# A Nanobody against the Flagellar Export Chaperone FlgN

Our target is the flagellar export chaperone FlgN from Lachnospira multipara, possibly only one domain of it.

Target sequence: MENYLEILKDSLIKKIRILEEIVKIDDEQTTLFSTDKDNEDRIRETFDRKSALIDEINRMDAGFESVFEKVKEQLDNRKDEYKKEIKEMQELIKRITDLSMHIEAQEKRNKSLVNGNLSSMRKELSNAKRSTSLAKQYYSTMNKIANVDPQFMDSKR

Starting nanobody, numbered straight along the chain: EVQLVESGGGLVQPGGSLRLSCAASGRLDNVLLMGWFRQAPGKGRELVASIFVFGDSTYYPDSVEGRFTISRDNAKRMVYLQMNSLRAEDTAVYYCAALVWTRSRGWSWYWGQGTQVTVSS

Here is the predicted structure of the unmutated complex.
Amino acid sequence: MENYLEILKDSLIKKIRILEEIVKIDDEQTTLFSTDKDNEDRIRETFDRKSALIDEINRMDAGFESVFEKVKEQLDNRKDEYKKEIKEMQELIKRITDLSMHIEAQEKRNKSLVNGNLSSMRKELSNAKRSTSLAKQYYSTMNKIANVDPQFMDSKR
Amino acid sequence: EVQLVESGGGLVQPGGSLRLSCAASGRLDNVLLMGWFRQAPGKGRELVASIFVFGDSTYYPDSVEGRFTISRDNAKRMVYLQMNSLRAEDTAVYYCAALVWTRSRGWSWYWGQGTQVTVSS
């Protein structure tokens, strides 16, 4: 008999690893956005890495529906039989929730830093191309996050 | 889809108590977590309590641990937040929330409209 709770648990663990990497990238971005304007290539690299991680979440979620329905059937009126597995899953979900809230706060802070940089660049005459490139990278990545997990974007629709 | 309606907010003195209620309706078979968030003016939304629907596992941040208690009544489709020893910093809009799975969005939070809690003398 397939253990669908174990399959779900494994997918939650993978999502945690991805979210932990996004936390690291967002911390790096906070530093890059707060310092010297000469880090455009490094900033682009961070957006590319974050975009790849978001794409990985999308691939995982696309195959998840049938596993979830089987987990629901496995748990229906049998939750006492799987008490250890349920507790492990609750801890993983709690971790994901904590990470998602942390990332949301990081994204809001980073969005403010980027918007401040764009305002400063507009006041300077010669940097329109760089300002446009940074805005394109930032808003493209933000749109991907909003489409995958609205929690990162403060629940606005 | 799940629908959540909060009630029980109001004005209360420091040290007082308040019980928030959340009526859940619509589709509930895809819900894994019920909880309460709060949002003070100018602040981000903060999880203050959650309960897993398949057990009694709960979560509270340090700021409310020992003062707030989440509970469920499955027969009435109700979730409650008992708030004791209230402080001025607990002033916020409180939202009932459900963590659900859907094909189009994966795991995502759904929120109610919110109920205002104001703690002042």

Every structure, contact and binding result you will hear about is computed; none has been measured.

1. The first variant puts proline in place of Phe52 in CDR2 and tyrosine in place of Trp101 in CDR3. Phe52 touches the target's Ile86 and Met89; Trp101 lies against its Phe64, Glu65 and Phe68. It is through this pair of substitutions that the binder is modified, and its predicted affinity for the target falls. The starting nanobody stays the working design. Neither new side chain is placed reliably, so there are no contacts to read. Proline lacks phenylalanine's aromatic ring, which may matter, but the pair leaves the blame unassigned.

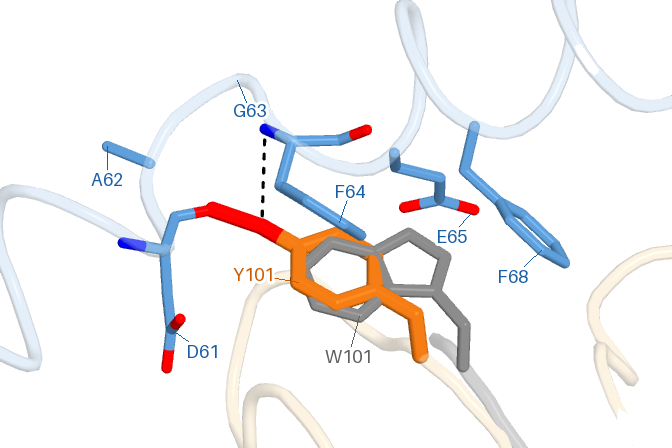
Tyrosine in place of Trp101 (old side chain gray, new one orange, target residues blue), near the target's Phe64, Glu65 and Phe68. Throughout, dashed lines are the polar contacts of just the one model drawn; only those that persist from model to model count as bonds in the text.

2. Next come alanine in place of Gly55 and alanine in place of Tyr59, both in CDR2. Gly55 has no steady contact, while Tyr59 rests on the target's Lys94. The two substitutions, applied to this binder, are predicted to yield a tighter binder of the target, and this becomes the working design. Ala55 now meets the target's Lys79 and Ile86, Ala59 meets Gln90, and the binder's Ser57 gains a hydrogen bond to Gln90. The methyl group at 55 probably adds a little useful nonpolar surface, though the two changes are not separated.

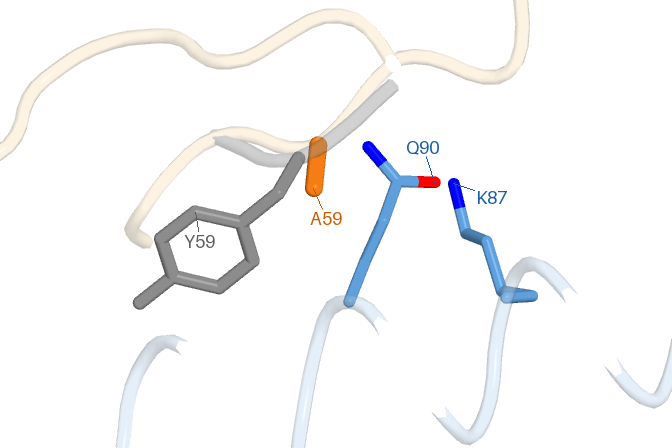
Alanine in place of Tyr59, with the old binder laid onto the new pose, near the target's Lys87 and Gln90.

3. Here valine goes in place of Leu32 in CDR1, and asparagine in place of Arg105 in CDR3. Leu32 touches the target's Phe68 and Ile93; Arg105 touches nothing steadily. Benchmarked against the working design, the variant is predicted to rank lower for binding, so it is set aside. Val32 keeps Phe68 but loses Ile93, and Asn105 makes no steady contact. Elsewhere, the binder's Arg45 gains the target's Met101, while Leu33 loses Gln90 and Trp107 loses Phe68. Valine's shorter side chain may explain part of this, but the changes came together.

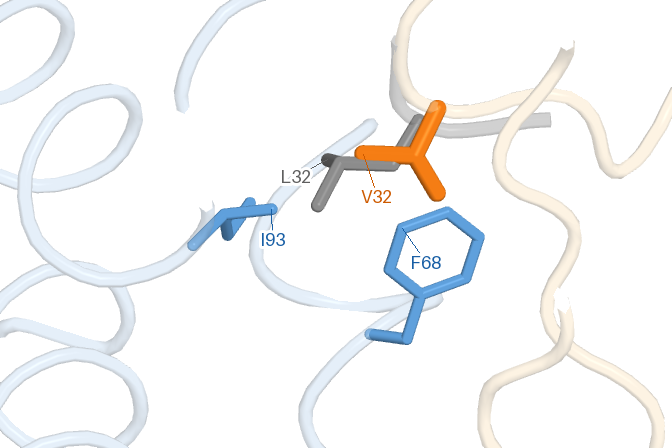
Valine in place of Leu32, near the target's Phe68 and Ile93.

4. This variant has glutamine in place of Tyr110, late in CDR3, where the tyrosine has no steady contact. Predicted affinity is about the same as the working design's, which stays as it was. Gln110 only grazes the target's Lys156, and the binder's Leu33 loses its contact with Gln90. A side chain that was touching little probably leaves little to lose.

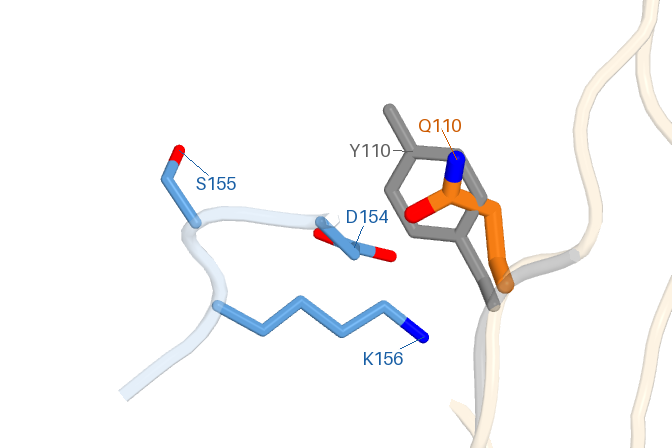
Glutamine in place of Tyr110, near the target's Asp154, Ser155 and Lys156.

5. We stay at that position, now with aspartate in place of Tyr110; again, the tyrosine has no steady partner. Carrying this substitution, the binder is predicted to be essentially unchanged in binding relative to the working design, which we keep. Asp110 finds no steady contact either, and Leu33 again lets go of the target's Gln90. A negative charge might be expected to suit the nearby Lys156, but the model shows no such pairing.

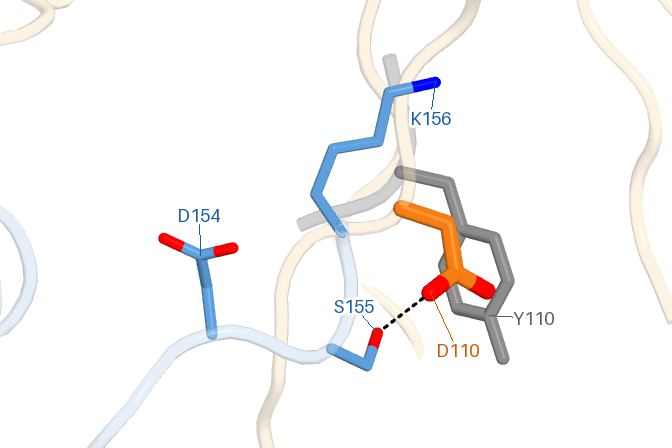
Aspartate in place of Tyr110, near the target's Asp154, Ser155 and Lys156.

6. Back to CDR2, with tyrosine in place of Phe52. In the working design, this phenylalanine touches the target's Leu75, Ile86, Met89 and Gln90. Carrying the substitution, the binder is predicted to form a far weaker interaction with the target than the working design does, so we don't adopt it. The model cannot place Tyr52 reliably. The only difference is one hydroxyl, and a polar group is likely unwelcome among such largely nonpolar neighbors.

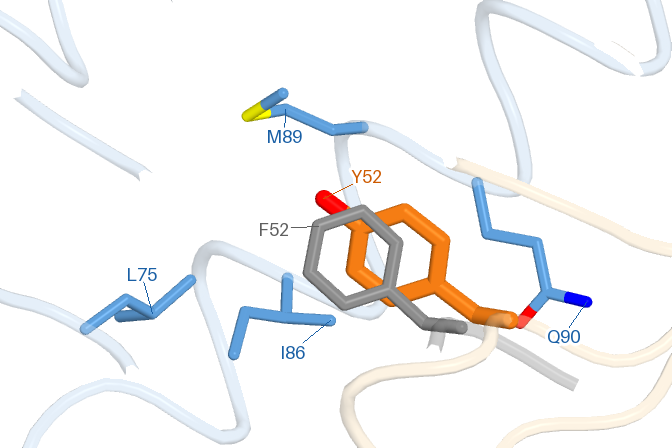
Tyrosine in place of Phe52, near the target's Leu75, Ile86, Met89 and Gln90.

7. Now proline in place of Ser57 in CDR2, with asparagine in place of Trp101 in CDR3. Ser57 hydrogen-bonds to the target's Gln90 through both backbone and side chain; Trp101 covers Phe64 and Glu65. It is through these two substitutions that the binder changes, and its predicted affinity falls; the working design stands. Pro57 keeps the backbone hydrogen bond and touches Ile86, but Asn101 merely skims Phe64 and Glu65. The binder's Arg103 also loses its salt bridge with Glu65. Small, polar asparagine probably covers Phe64 poorly, though proline may share the blame.

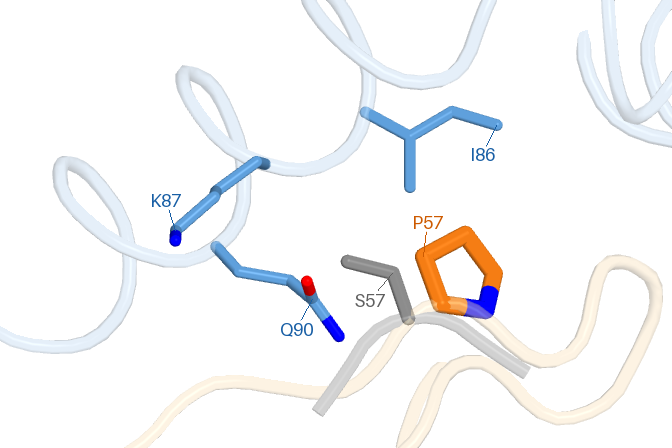
Proline in place of Ser57, near the target's Ile86, Lys87 and Gln90.

8. This one pairs tyrosine in place of Phe52 with histidine in place of Ser108 in CDR3. Phe52 has the same four target neighbors as before, and Ser108 has no steady contact. The pair, applied to this binder, is predicted to yield a much looser binder of the target, and it goes no further. Neither new side chain is placed with confidence. The result fits what tyrosine did at 52 alone, so histidine's own effect stays hidden.

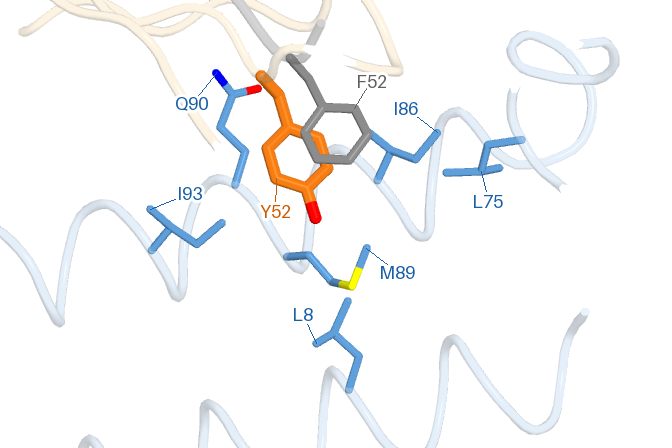
Tyrosine in place of Phe52, near the target's Leu75, Ile86, Met89 and Ile93.

9. In CDR1, we try tyrosine in place of Leu33, which touches the target's Gln90 and Ile93. Benchmarked against the working design, this variant is predicted to rank far lower for binding, and the leucine stays. The model gives no dependable position for Tyr33. Tyrosine is bulkier and more polar than leucine, and the space beside Ile93 probably suits neither property.

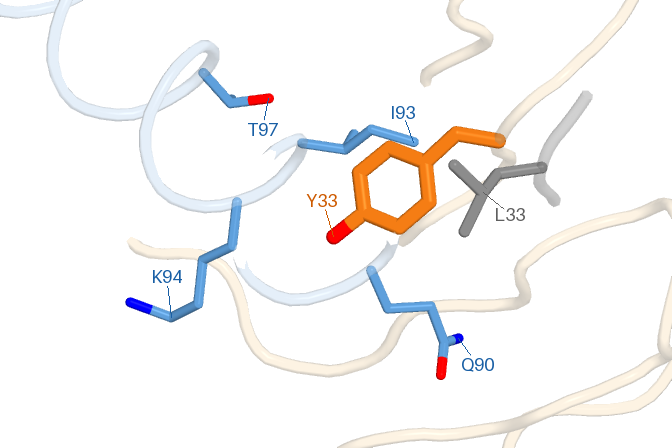
Tyrosine in place of Leu33, near the target's Gln90, Ile93, Lys94 and Thr97.

10. Tyrosine in place of Phe52 returns, this time with proline in place of Asp56, also in CDR2. Phe52 still touches Leu75, Ile86, Met89 and Gln90 of the target; Asp56 has no steady contact. Predicted affinity decreases sharply relative to the working design, which is retained. Neither residue is placed reliably. Tyrosine's hydroxyl again offers a likely reason, but proline's contribution cannot be separated out.

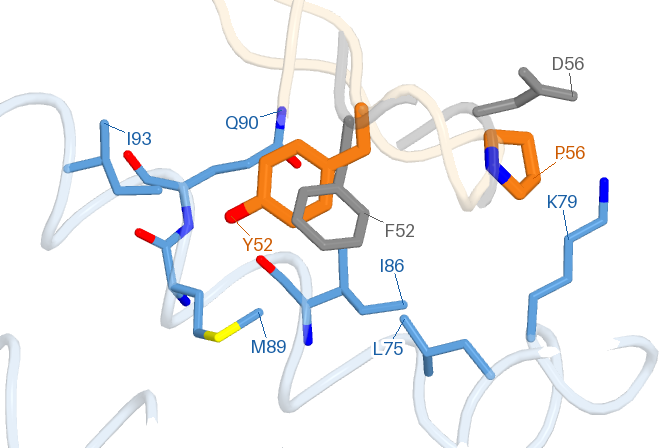
Tyrosine in place of Phe52 and proline in place of Asp56, laid onto the earlier design's pose, near the target's Leu75, Ile86 and Met89.

11. Next is valine in place of Ser57, the residue with both backbone and side-chain hydrogen bonds to the target's Gln90. Carrying this substitution, the binder is predicted to be improved in binding relative to the working design, and it takes over that role. Val57 keeps the backbone hydrogen bond and now touches the target's Lys83, Ile86 and Lys87. The binder's Arg45 also reaches Met101, and its Pro61 reaches Lys94. Nonpolar contact, especially with Ile86, probably outweighs the lost side-chain hydrogen bond.

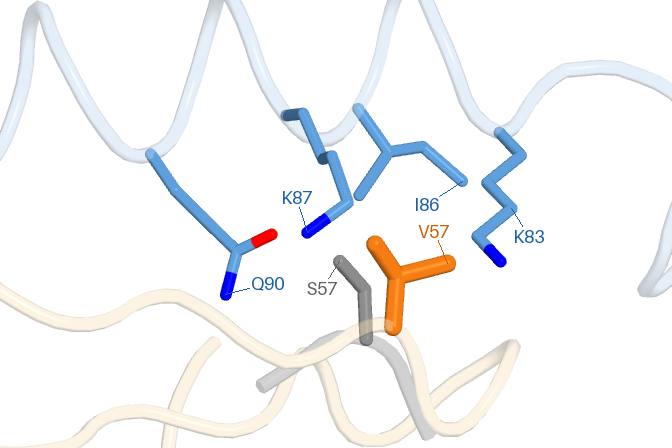
Valine in place of Ser57, near the target's Lys83, Ile86, Lys87 and Gln90.

12. Two substitutions again: leucine in place of Phe52, and tyrosine in place of Trp109 in CDR3. Phe52 touches the target's Leu75, Ile86 and Met89; Trp109 touches Thr97 and hydrogen-bonds to it. Carrying both, the binder is predicted to interact far more weakly with the target than the working design, which remains in place. The whole pose shifts. Leu52 only skims Ile86, Gln90 and Ile93, while Tyr109 keeps both interactions with Thr97. The binder's Ser50 loses its hydrogen bond to Gln90. Leucine's smaller, ringless side chain is the likelier culprit, but the pair cannot prove it.

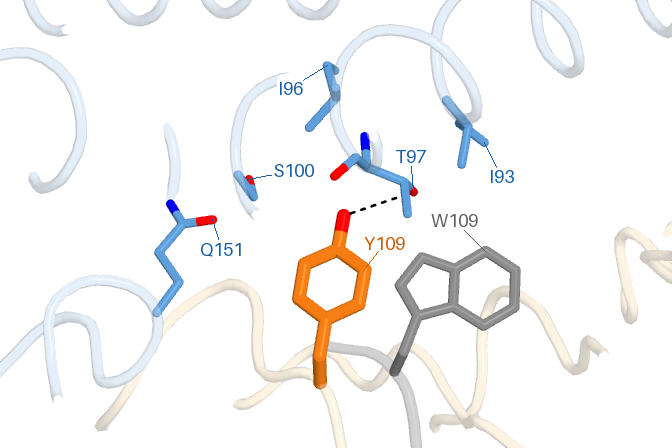
Tyrosine in place of Trp109, near the target's Ile93, Thr97 and Gln151.

13. Now tyrosine in place of Trp101, by itself. The tryptophan touches the target's Phe64 and Glu65. It is through this single substitution that the binder is modified, and its predicted affinity holds roughly steady, so the working design does not change. Tyr101 still covers both residues, and its side chain hydrogen-bonds to the backbone of Asp61 and Glu65. Keeping an aromatic ring is probably what makes the exchange tolerable. That shifts suspicion for the first variant toward Pro52, although the surrounding design has since changed.

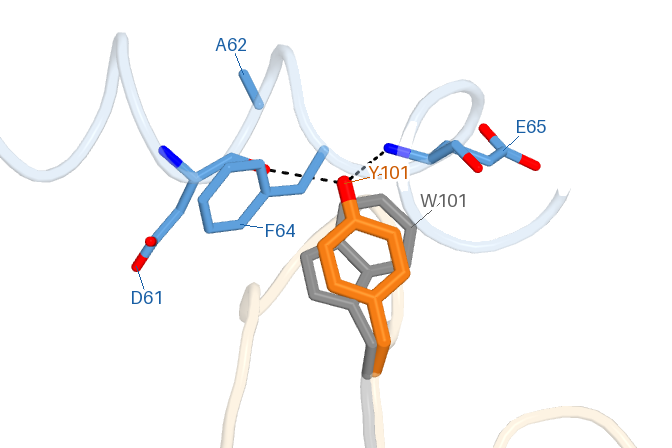
Tyrosine in place of Trp101, near the target's Asp61, Phe64 and Glu65.

14. In CDR2, tyrosine goes in place of Ser50 and isoleucine in place of Val57. Ser50 hydrogen-bonds to the target's Gln90; Val57 touches Lys83, Ile86 and Lys87. The pair, applied to this binder, is predicted to yield a much looser binder of the target, and it is dropped. Neither side chain is placed with confidence. Tyrosine is far larger than serine, so crowding at 50 is a reasonable guess, but isoleucine is not cleared.

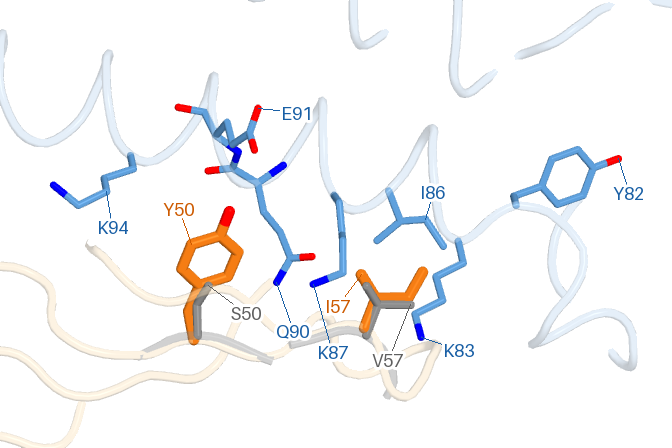
Tyrosine in place of Ser50 and isoleucine in place of Val57, laid onto the earlier design's pose, near the target's Lys83, Ile86, Lys87 and Gln90.

15. Still in CDR2, glycine goes in place of Thr58 and tyrosine in place of Ala59. Thr58 makes a backbone hydrogen bond to the target's Lys87; Ala59 touches Gln90. Benchmarked against the working design, this variant is predicted to rank higher for binding, and it becomes the new working design. Gly58 keeps only slight contact with Lys87 and Gln90, but Tyr59 spans Gln90, Glu91 and Lys94, and the backbone of the binder's Ile51 now hydrogen-bonds to Gln90. Tyrosine's larger surface probably helps. It also restores the starting residue, so the second variant's gain is no proof that alanine is better here.

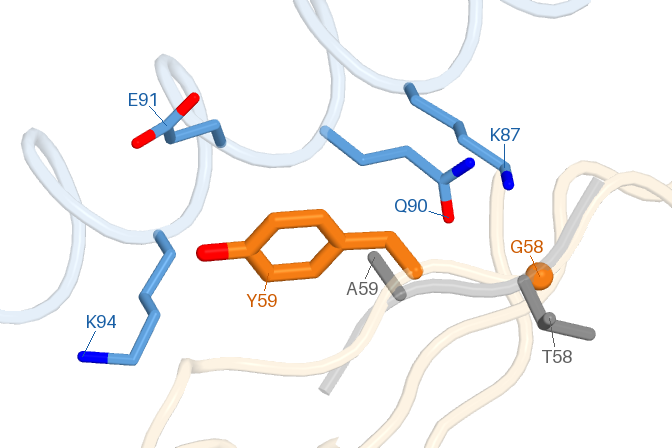
Glycine in place of Thr58 and tyrosine in place of Ala59, near the target's Lys87, Gln90, Glu91 and Lys94.

16. This variant has leucine in place of Ser50 and threonine in place of Arg105. Ser50 hydrogen-bonds to the target's Gln90, and Arg105 has no steady contact. Predicted affinity is far below that of the working design, which we keep. Leu50 still touches Gln90 but without the hydrogen bond, and Thr105 just grazes Asn147. The binder's Ile51 loses its backbone hydrogen bond, and Phe52 loses Leu75. Leucine's side chain cannot hydrogen-bond, a plausible reason, though the threonine came along too.

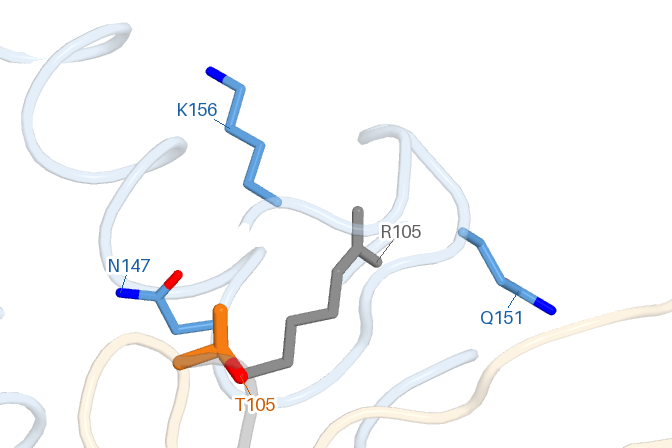
Threonine in place of Arg105, near the target's Asn147, Gln151 and Lys156.

17. Finally, arginine in place of Ile51, whose backbone hydrogen-bonds to the target's Gln90. Carrying it, the binder is predicted to be impaired in binding relative to the working design, which therefore stands. Arg51 keeps that hydrogen bond, but the neighbors rearrange: Phe52 gives up Leu75 for Gln90 and Ile93, Phe54 picks up Leu75, and Ala55 loses Lys79. A long, charged side chain probably fits less comfortably here than isoleucine.

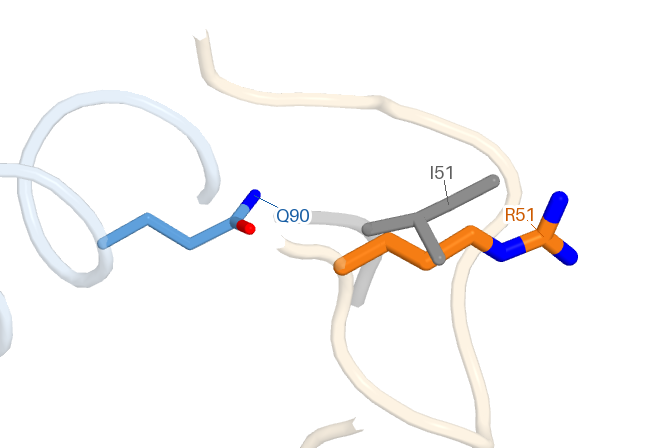
Arginine in place of Ile51, near the target's Gln90.

The overall best is thus the fifteenth variant, predicted to bind far better than the start. It differs from the start by alanine at 55, valine at 57 and glycine at 58.

Final sequence: EVQLVESGGGLVQPGGSLRLSCAASGRLDNVLLMGWFRQAPGKGRELVASIFVFADVGYYPDSVEGRFTISRDNAKRMVYLQMNSLRAEDTAVYYCAALVWTRSRGWSWYWGQGTQVTVSS

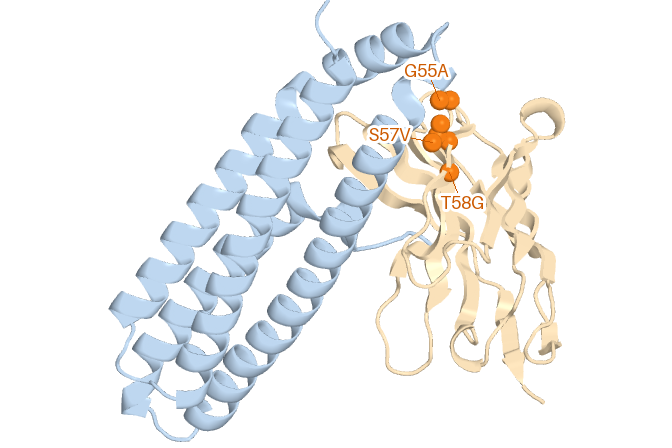
The whole final complex, target pale blue and binder pale orange, with the side chains that differ from the start as orange spheres.

So what does this target want? The predictions favor a nonpolar center built on CDR2 and CDR1. Position 52 wants phenylalanine: tyrosine alone is heavily penalized, and proline and leucine both appear in losing pairs. Position 33 favors leucine over tyrosine, and 32 probably prefers leucine to valine. At 57, valine beats serine by meeting Ile86 while its backbone holds Gln90. At 59, a broad tyrosine looks useful, though its gain came with glycine at 58.

Around that center, position 50 seems to want a small side chain that can hydrogen-bond to the target's Gln90; tyrosine and leucine both lost there, each with a partner. Position 51 favors isoleucine over arginine. In CDR3, position 101 accepts tryptophan or tyrosine against Phe64 and Glu65, while asparagine is doubtful. Arg103 offers a sensible charge match to Glu65, though no variant replaced it. Position 110 tolerates change and offers little leverage. What to avoid, then, is added polarity at 52, bulk at 33 and probably at 50, and a positive charge at 51.